Designing a nanobody against a staphylococcal DUF3846 protein

The target is a DUF3846 domain-containing protein from Staphylococcus, possibly a single domain of it: MRTFYMYSEKTQSLTTINAHETVDTLKLFYQIIGCNIVEMVYLDHGITIVVDEEGLLKNPIDINVIKEKKTNQTMQMTGNMIFIAIDEYGQTVGLNEKQMKYIEKELEIVTIPISLLT

The starting nanobody, numbered sequentially along its chain, is: QVQLVESGGGLAQAGGSLRLSCAASGRTISDFIMAWFRQPPGKEREFVAAGRWSRGSTYYADSVKGRFTISRDNAKNTVYLQMNSLKPEDTAVYYCAAILLLSSPTFDVLFYWGQGTQVTVSS

Modelled complex:
């Protein structure tokens, strides 16, 4: 059983996803995000964010702003975001407890209307 | 550097009204997009309202449209949130934010946060 976190743009909240080891994770990501192609954004602590690669091209209404509190680095992404880990062989694996705590406590995530930024 | 201090929170009955204030110091509020967020108990911080007065624009979350109004007083360097027709679901810590857009070569968005003010709406 692999545990991922999902940030829902609509509810503006983190939720837990549990995927059996036999689940095709790419198909799962496409369903959750609602896209045909994903982008992997690598963070510290072995955490990866999966997002719609073409999300900015789809005339989004909202945008997510993510800040790493320790570095003050910020990122902007559209749509639902899935937090995963990647092993040394490039395979998608579940988040461990340290990674889950990092996401909960060290990332600041807010969703705002994208028109505020344009 | 800007400092933000919220006030006006407290206890209200459902259907009532409160007016929140956010006094800014250090810089003029006209330099920023000014916004209100809230954090309901056990939930993450969510967007409520914003004013980008350089463009003459205001923005509201669907859950508060028609009930809440953001405004400002430039002479007092203060932003307000008028909250009408309050519901128990409006119970949260309300935060004022100043949002600064940094232009090229990278688009950074900086948030300056107030300390928050508690709003509690009883049925």
């Amino acid at each position: 059983m692999r545990t991922f976190y999902m940030y829902s743009e609509k509810t503006q909240s983190l939720t837990t996803i549990n995927a059996h080891e036999t689940v095709d994770t790419l198909k799962l990501f496409y369903q959750i995000i609602g896209c045909n192609i994903v982008e992997m954004v690598y963070l510290d602590h072995g955490i990866t964010i999966v997002v719609d690669e073409e999300g900015l091209l789809k005339n989004p209404i909202d945008i997510n702003v993510i800040k790493e509190k320790k570095t003050n680095q910020t990122m902007q992404m559209t749509g639902n975001m899935i937090f995963i880990a990647i092993d040394e062989y490039g395979q998608t694996v579940g988040l461990n407890e340290k990674q889950m705590k990092y996401i909960e406590k060290e990332l600041e995530i807010v969703t705002i209307p994208i028109s505020l930024l344009t | 550097q800007v400092q933000l201090v919220e006030s006006g929170g407290g206890l209200a009955q459902a259907g009532g009204s409160l007016r929140l204030s956010c006094a800014a110091s250090g810089r003029t509020i006209s330099d920023f997009i000014m916004a209100w967020f809230r954090q309901p108990p056990g939930k993450e911080r969510e967007f409520v309202a914003a004013g980008r007065w350089s463009r003459g624009s205001t923005y509201y979350a669907d859950s508060v449209k028609g009930r809440f109004t953001i405004s400002r007083d430039n002479a007092k360097n203060t932003v307000y949130l008028q909250m009408n027709s309050l519901k128990p679901e409006d119970t949260a810590v309300y935060y004022c934010a100043a949002i600064l857009l940094l232009s090229s070569p990278t688009f950074d968005v900086l948030f300056y946060w107030g300390q928050g003010t508690q709003v509690t709406v009883s049925s």

All structures and binding outcomes here come from computation, and none has been measured.

1. Does predicted binding go up, go down or stay flat after changing the binder's leucine 110 to glutamine? Up. In CDR3, Leu110 has no steady contact with the target, whereas Gln110 hydrogen-bonds to the backbone of target Asn72. An amide probably suits this exposed strand backbone better than a hydrocarbon does, although the binder's Trp113 loses its packing on target Val110. This design becomes the current lead.

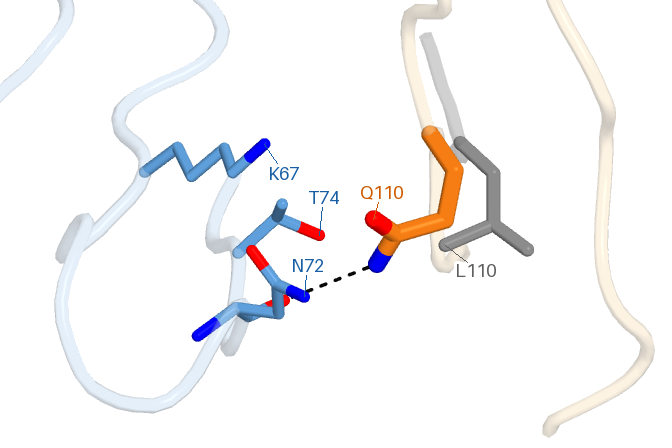
Leucine 110 to glutamine beside target Lys67, Asn72 and Thr74, with the old side chain gray, the new one orange and the target's residues blue. Here and below, any dashes link polar atoms that lie close in one sampled model; the discussion ignores those that don't recur across predictions.

2. What would you expect changing arginine 52 to asparagine and glutamine 110 to tyrosine to do to binding? Probably weaken it. In CDR2, Arg52 hydrogen-bonds to the backbone of target Leu116, which the shorter Asn52 only grazes. Tyr110 rests against target Thr74 but gives up the bond to Asn72. Either lost bond could matter, and the current lead stands.

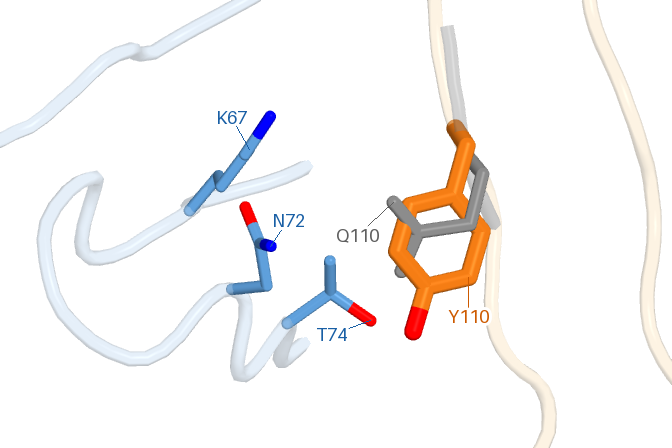
Glutamine 110 to tyrosine, with target Lys67, Asn72 and Thr74.

3. How would you describe the predicted impact of tyrosine 59 to glutamate together with phenylalanine 107 to serine? Positive, most likely. In CDR2, Glu59 keeps the tyrosine's packing on target Pro113 and Leu116, and hydrogen-bonds to target Ser115 itself where the tyrosine bonded to its backbone. A carboxylate is a natural partner for a serine hydroxyl. In CDR3, Phe107 only brushes target Thr74, Gln76 and Leu117, so little seems lost when Ser107 just brushes Gln76. Neither edit can be credited alone, and both enter the current lead.

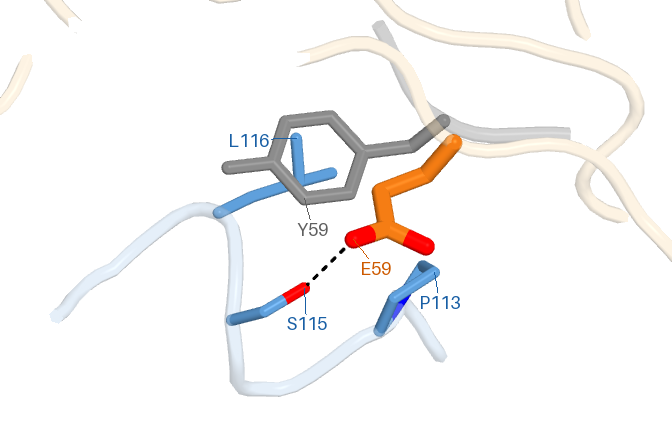
Tyrosine 59 to glutamate, with target Pro113, Ser115 and Leu116.

4. Is the variant with arginine 55 to asparagine, serine 107 to valine and valine 109 to glutamate a predicted gain, a loss or neutral? A large loss. In CDR2, Asn55 lacks the arginine's hydrogen bond to the backbone of target Thr118, while Val107 makes only a glancing contact, as the serine did. In CDR3, Val109 lies on target Val65 and Leu117 and bonds through its backbone to Thr74, but Glu109 merely skims Lys67 and Asn72. The binder shifts, gaining some packing elsewhere but losing that of its Phe37 on target Ile112 and its Phe47 on Leu116. A charge in a hydrophobic spot is a plausible cause, though it is not tested alone. None of these edits is kept.

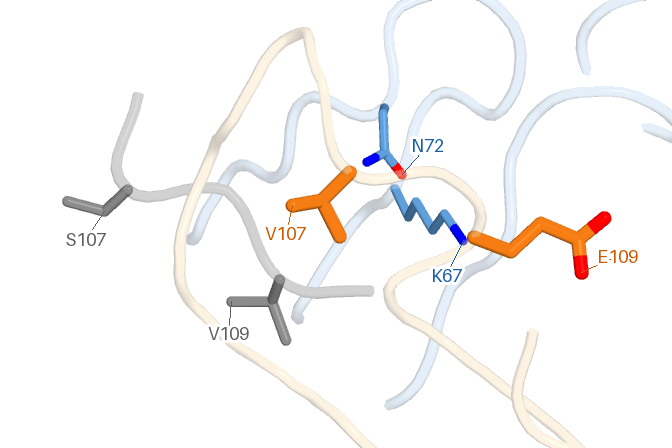
Valine 109 to glutamate and serine 107 to valine near target Lys67 and Asn72, with the old binder laid onto the new pose.

5. Is predicted binding up, down or flat after serine 107 to tyrosine? Up. The serine hardly meets the target, but Tyr107 settles against target Leu56, Ile63, Ile114 and Leu117, a hydrophobic patch well suited to a broad ring. The binder's Arg52 and Ser104 gain bonds to the backbone of target Thr118 and Leu117, respectively, and its Glu46 packs on Gln12. This apparently outweighs the loss of bonds from binder Asp108 and Val109 to target Thr74, and from Gln110 to Asn72. Tyr107 joins the current lead.

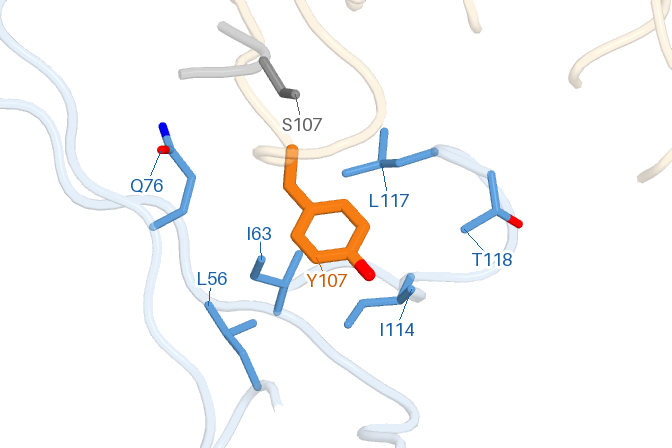
Serine 107 to tyrosine among target Leu56, Ile63, Gln76, Ile114, Leu117 and Thr118, with the old binder laid onto the new pose.

6. What, if anything, would you expect phenylalanine 111 to leucine to do to binding? Probably nothing. In CDR3, Phe111 covers target Val65, Val110 and Ile112. The smaller Leu111 keeps only Val65 but adds a backbone hydrogen bond to target Lys67. Binder Val109 and Gln110 recover their bonds to Thr74 and Asn72, while binder Phe37 comes off Ile112. Lost packing and gained bonds seem to cancel, and the current lead keeps Phe111.

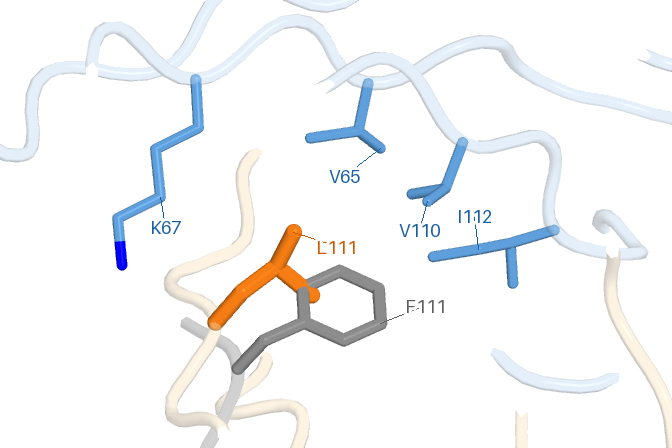
Phenylalanine 111 to leucine, with target Val65, Lys67, Val110 and Ile112.

7. How would you describe the modelled impact of tyrosine 107 to isoleucine? Strongly negative, most likely. Ile107 still packs on target Ile63, Ile114 and Leu117, but no longer reaches Leu56. Being hydrophobic is apparently not enough here, and the tyrosine's length and flat shape may be needed to fill the patch. The current lead retains Tyr107.

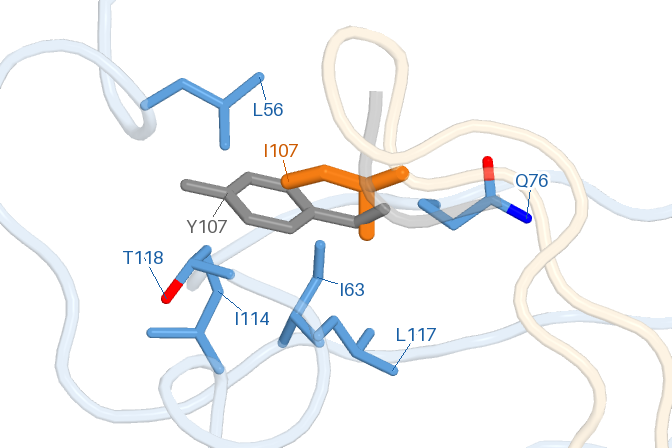
Tyrosine 107 to isoleucine, with target Leu56, Ile63, Gln76, Ile114, Leu117 and Thr118.

8. Would you label serine 104 to proline, threonine 106 to valine and phenylalanine 111 to tryptophan, all in CDR3, a predicted gain, a loss or neutral? A large loss. Pro104 drops the serine's bond to the backbone of target Leu117, and Val106 drops a faint touch on Gln76. Trp111 leaves target Ile112 but keeps Val65 and Val110, and both packs on and bonds to Lys67 and Glu108. Bonds to target Thr74 and Asn72 also return, yet the binder's Tyr107 slips off Leu56 and Ile63. The bulky ring may pull the loop away from that patch, though the edits cannot be separated. The current lead is unchanged.

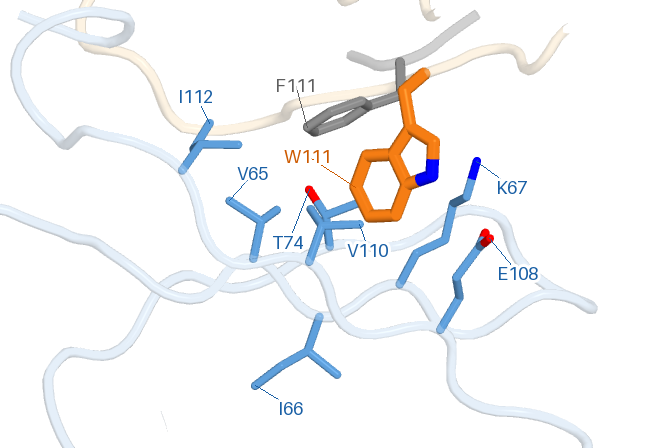
Phenylalanine 111 to tryptophan, with target Val65, Ile66, Lys67, Thr74, Glu108, Val110 and Ile112.

9. Does arginine 52 to aspartate send predicted binding up, send it down or leave it flat? Down. Arg52 hydrogen-bonds to the backbone of target Leu116 and Thr118, at the end of the chain shown, while Asp52 makes no lasting contact. Backbone oxygens there probably favor a long hydrogen-bond donor, which also fits the asparagine's poor reach in trial 2. Arg52 stays in the current lead.

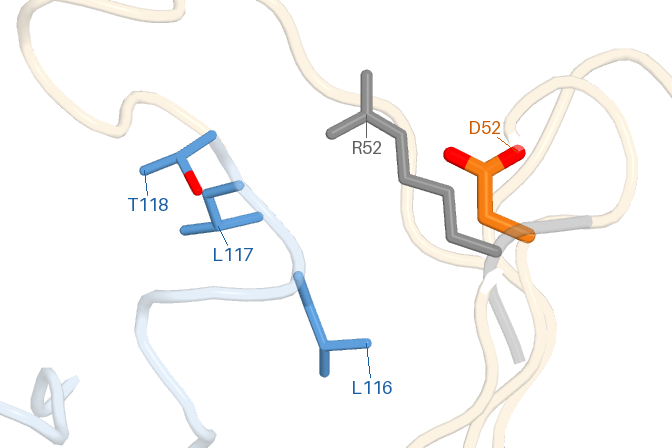
Arginine 52 to aspartate, with target Leu116, Leu117 and Thr118.

10. What would you expect serine 57 to threonine, serine 104 to proline and phenylalanine 111 to leucine to do to binding? Probably strengthen it. In CDR2, Thr57 lightly touches target Leu116, where the serine had no steady contact. Pro104 again forfeits the bond to target Leu117. Leu111 again trades packing on target Val110 and Ile112 for a backbone bond to Lys67, and binder Val109 and Gln110 regain their bonds to Thr74 and Asn72. Since the leucine alone is neutral, the other edits or the combination presumably matter. Proline may stiffen the loop, but the contacts do not settle the cause. All three edits pass into the current lead.

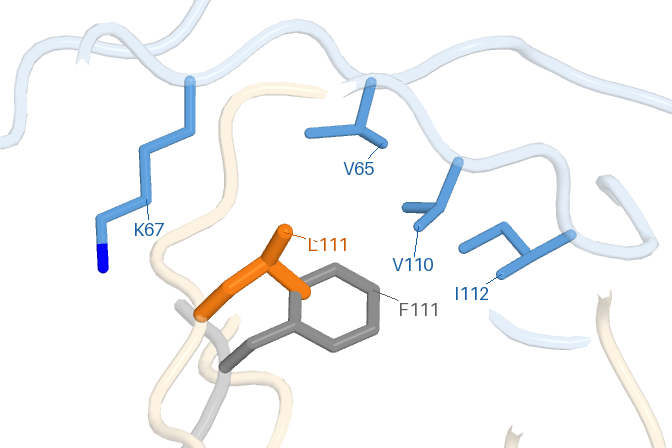
Phenylalanine 111 to leucine, with target Val65, Lys67, Val110 and Ile112.

11. How would you describe the predicted impact of isoleucine 33 to methionine, arginine 55 to glutamine and tyrosine 107 to isoleucine? Very negative, most likely. In the current lead, Ile33 of CDR1 packs on target Leu116, Arg55 bonds to the backbone of Thr118, and Tyr107 fills the hydrophobic patch. The variant cannot be placed reliably on the target, so its contacts are unknown. Ile107 is costly by itself in trial 7 and may be enough to explain this. The edits are dropped.

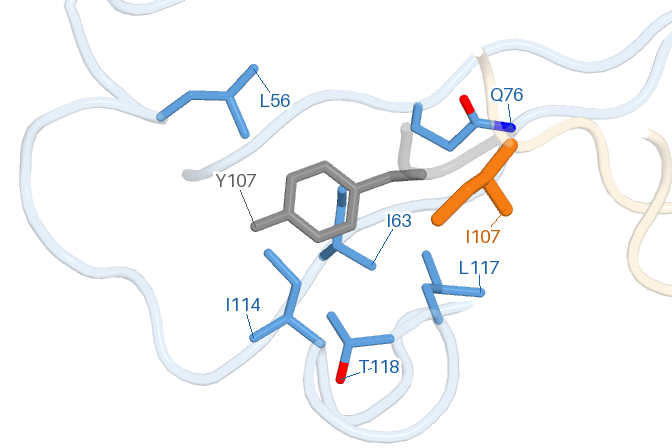
Tyrosine 107 to isoleucine, with target Leu56, Ile63, Gln76, Ile114, Leu117 and Thr118.

12. Is isoleucine 33 to leucine a gain, a loss or neutral for predicted binding? A large loss. Both side chains pack on target Leu116, so the direct contact does not explain it. Elsewhere, binder Phe37 loses target Ile112, and binder Arg52 and Gln110 lose their bonds to Thr118 and Asn72. Moving the side chain's branch may subtly change how the nanobody sits. The current lead keeps Ile33.

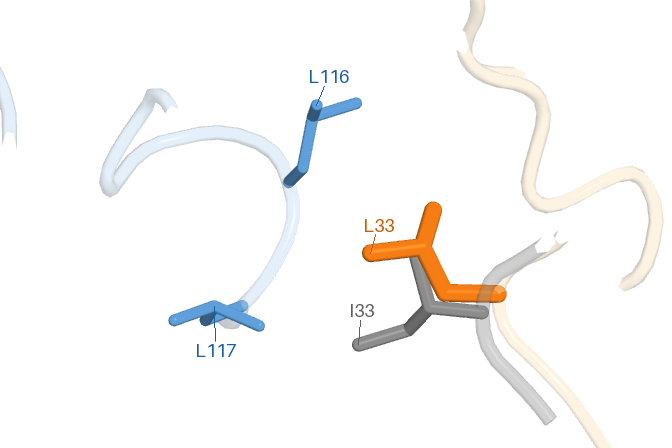
Isoleucine 33 to leucine, with target Leu116 and Leu117.

13. Is predicted binding up, down or flat after leucine 111 to tyrosine? Far down. Tyr111 keeps the backbone bond to target Lys67, packs on Lys67, Glu108 and Val110, and hydrogen-bonds to Glu108, but leaves Val65. Meanwhile, binder Tyr107 gains a backbone bond to target Gln76 and loses Leu56, Ile63 and Ile114. As with tryptophan in trial 8, a ring that reaches Glu108 seems to draw CDR3 off the more valuable patch. Phenylalanine is tolerated, so aromaticity alone is unlikely to be the problem. The current lead holds.

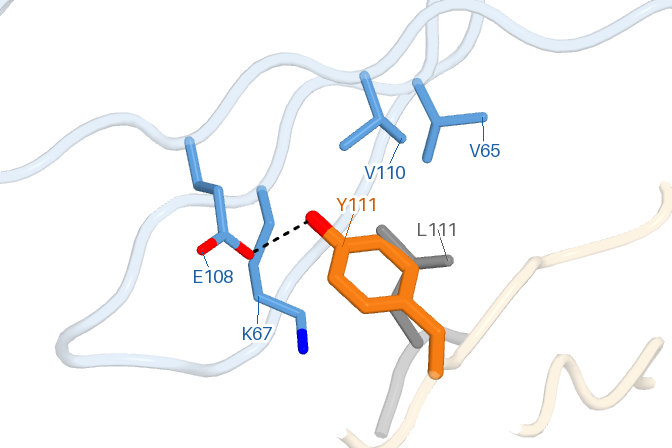
Leucine 111 to tyrosine, with target Val65, Lys67, Glu108 and Val110.

14. What would you expect glutamate 59 to aspartate, isoleucine 99 to tyrosine and tyrosine 107 to leucine to do to binding? Probably weaken it greatly. No trustworthy bound arrangement emerges, so any explanation is tentative. Asp59 may be too short for the glutamate's bond to target Ser115. In CDR3, Ile99 just grazes target Ile112 and Leu117, and a tyrosine could crowd them. Leu107 may underfill the patch that Tyr107 covers. The current lead takes none of these edits.

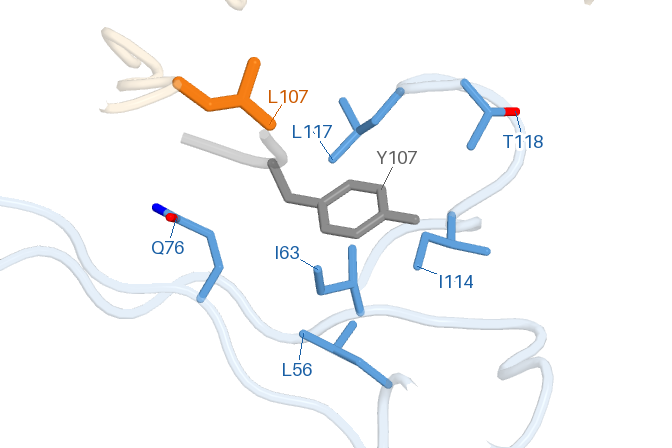
Tyrosine 107 to leucine near target Leu56, Ile63, Gln76, Ile114, Leu117 and Thr118, with the variant laid onto the earlier design's pose.

15. How would you describe the modelled impact of isoleucine 99 to arginine with tyrosine 107 to tryptophan? Strongly negative, most likely. The variant's position on the target is too uncertain to read contacts from. Arg99 would bring a charge near the hydrophobic target residues Ile112 and Leu117, and Trp107 may be too wide for the tyrosine's place. Either could be responsible, and neither is kept.

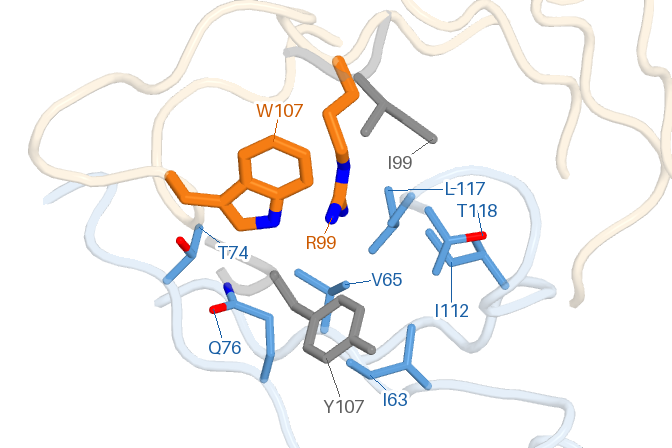
Tyrosine 107 to tryptophan and isoleucine 99 to arginine near target Ile63, Val65, Thr74, Gln76, Ile112, Leu117 and Thr118, with the variant laid onto the earlier design's pose.

The best design overall comes from trial 10 and carries Thr57, Glu59, Pro104, Tyr107, Gln110 and Leu111. Its interface is modelled with confidence, and it is predicted to bind far better than the starting nanobody.

Its sequence is: QVQLVESGGGLAQAGGSLRLSCAASGRTISDFIMAWFRQPPGKEREFVAAGRWSRGTTEYADSVKGRFTISRDNAKNTVYLQMNSLKPEDTAVYYCAAILLLSPPTYDVQLYWGQGTQVTVSS

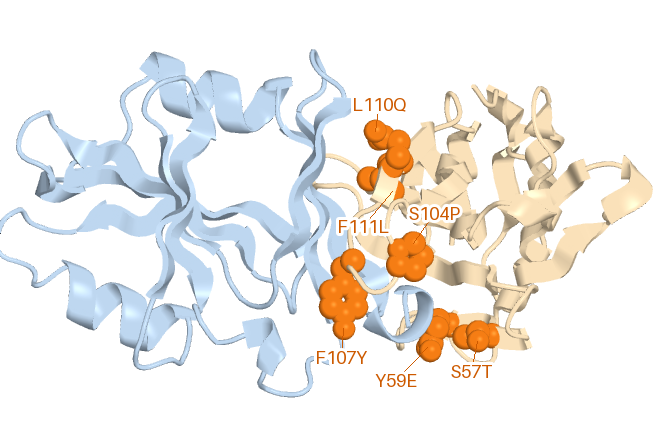
The whole final complex, with the target pale blue, the binder pale orange and the side chains that differ from the start shown as orange spheres.

What does this target want from a binder? The predictions favor close hydrophobic packing edged by hydrogen bonds. Tyrosine at binder position 107 covers target Leu56, Ile63, Ile114 and Leu117, with binder Leu101 and Val109 also on Leu117. Binder Ile33, Phe47 and Ala50 surround target Leu116. At the edges, the favored binder residues are arginines at 52 and 55 for the target's terminal backbone, glutamate at 59 for Ser115, and glutamine at 110 for the backbone of Asn72. Binder position 111 suits leucine or phenylalanine against target Val65. The framework contributes too, with binder Phe37 on target Val110 and Ile112, Trp113 on Glu108 and Val110, and Arg45 in a salt bridge with Glu108.

The predictions disfavor isoleucine at binder position 107, aspartate at 52, tyrosine at 111 and even the conservative leucine at 33. Charges at 99 or 109 and tryptophan at 107 or 111 also look risky, though they are tried only alongside other edits. Above all, the predictions favor keeping Tyr107 on its patch over collecting new contacts that displace it.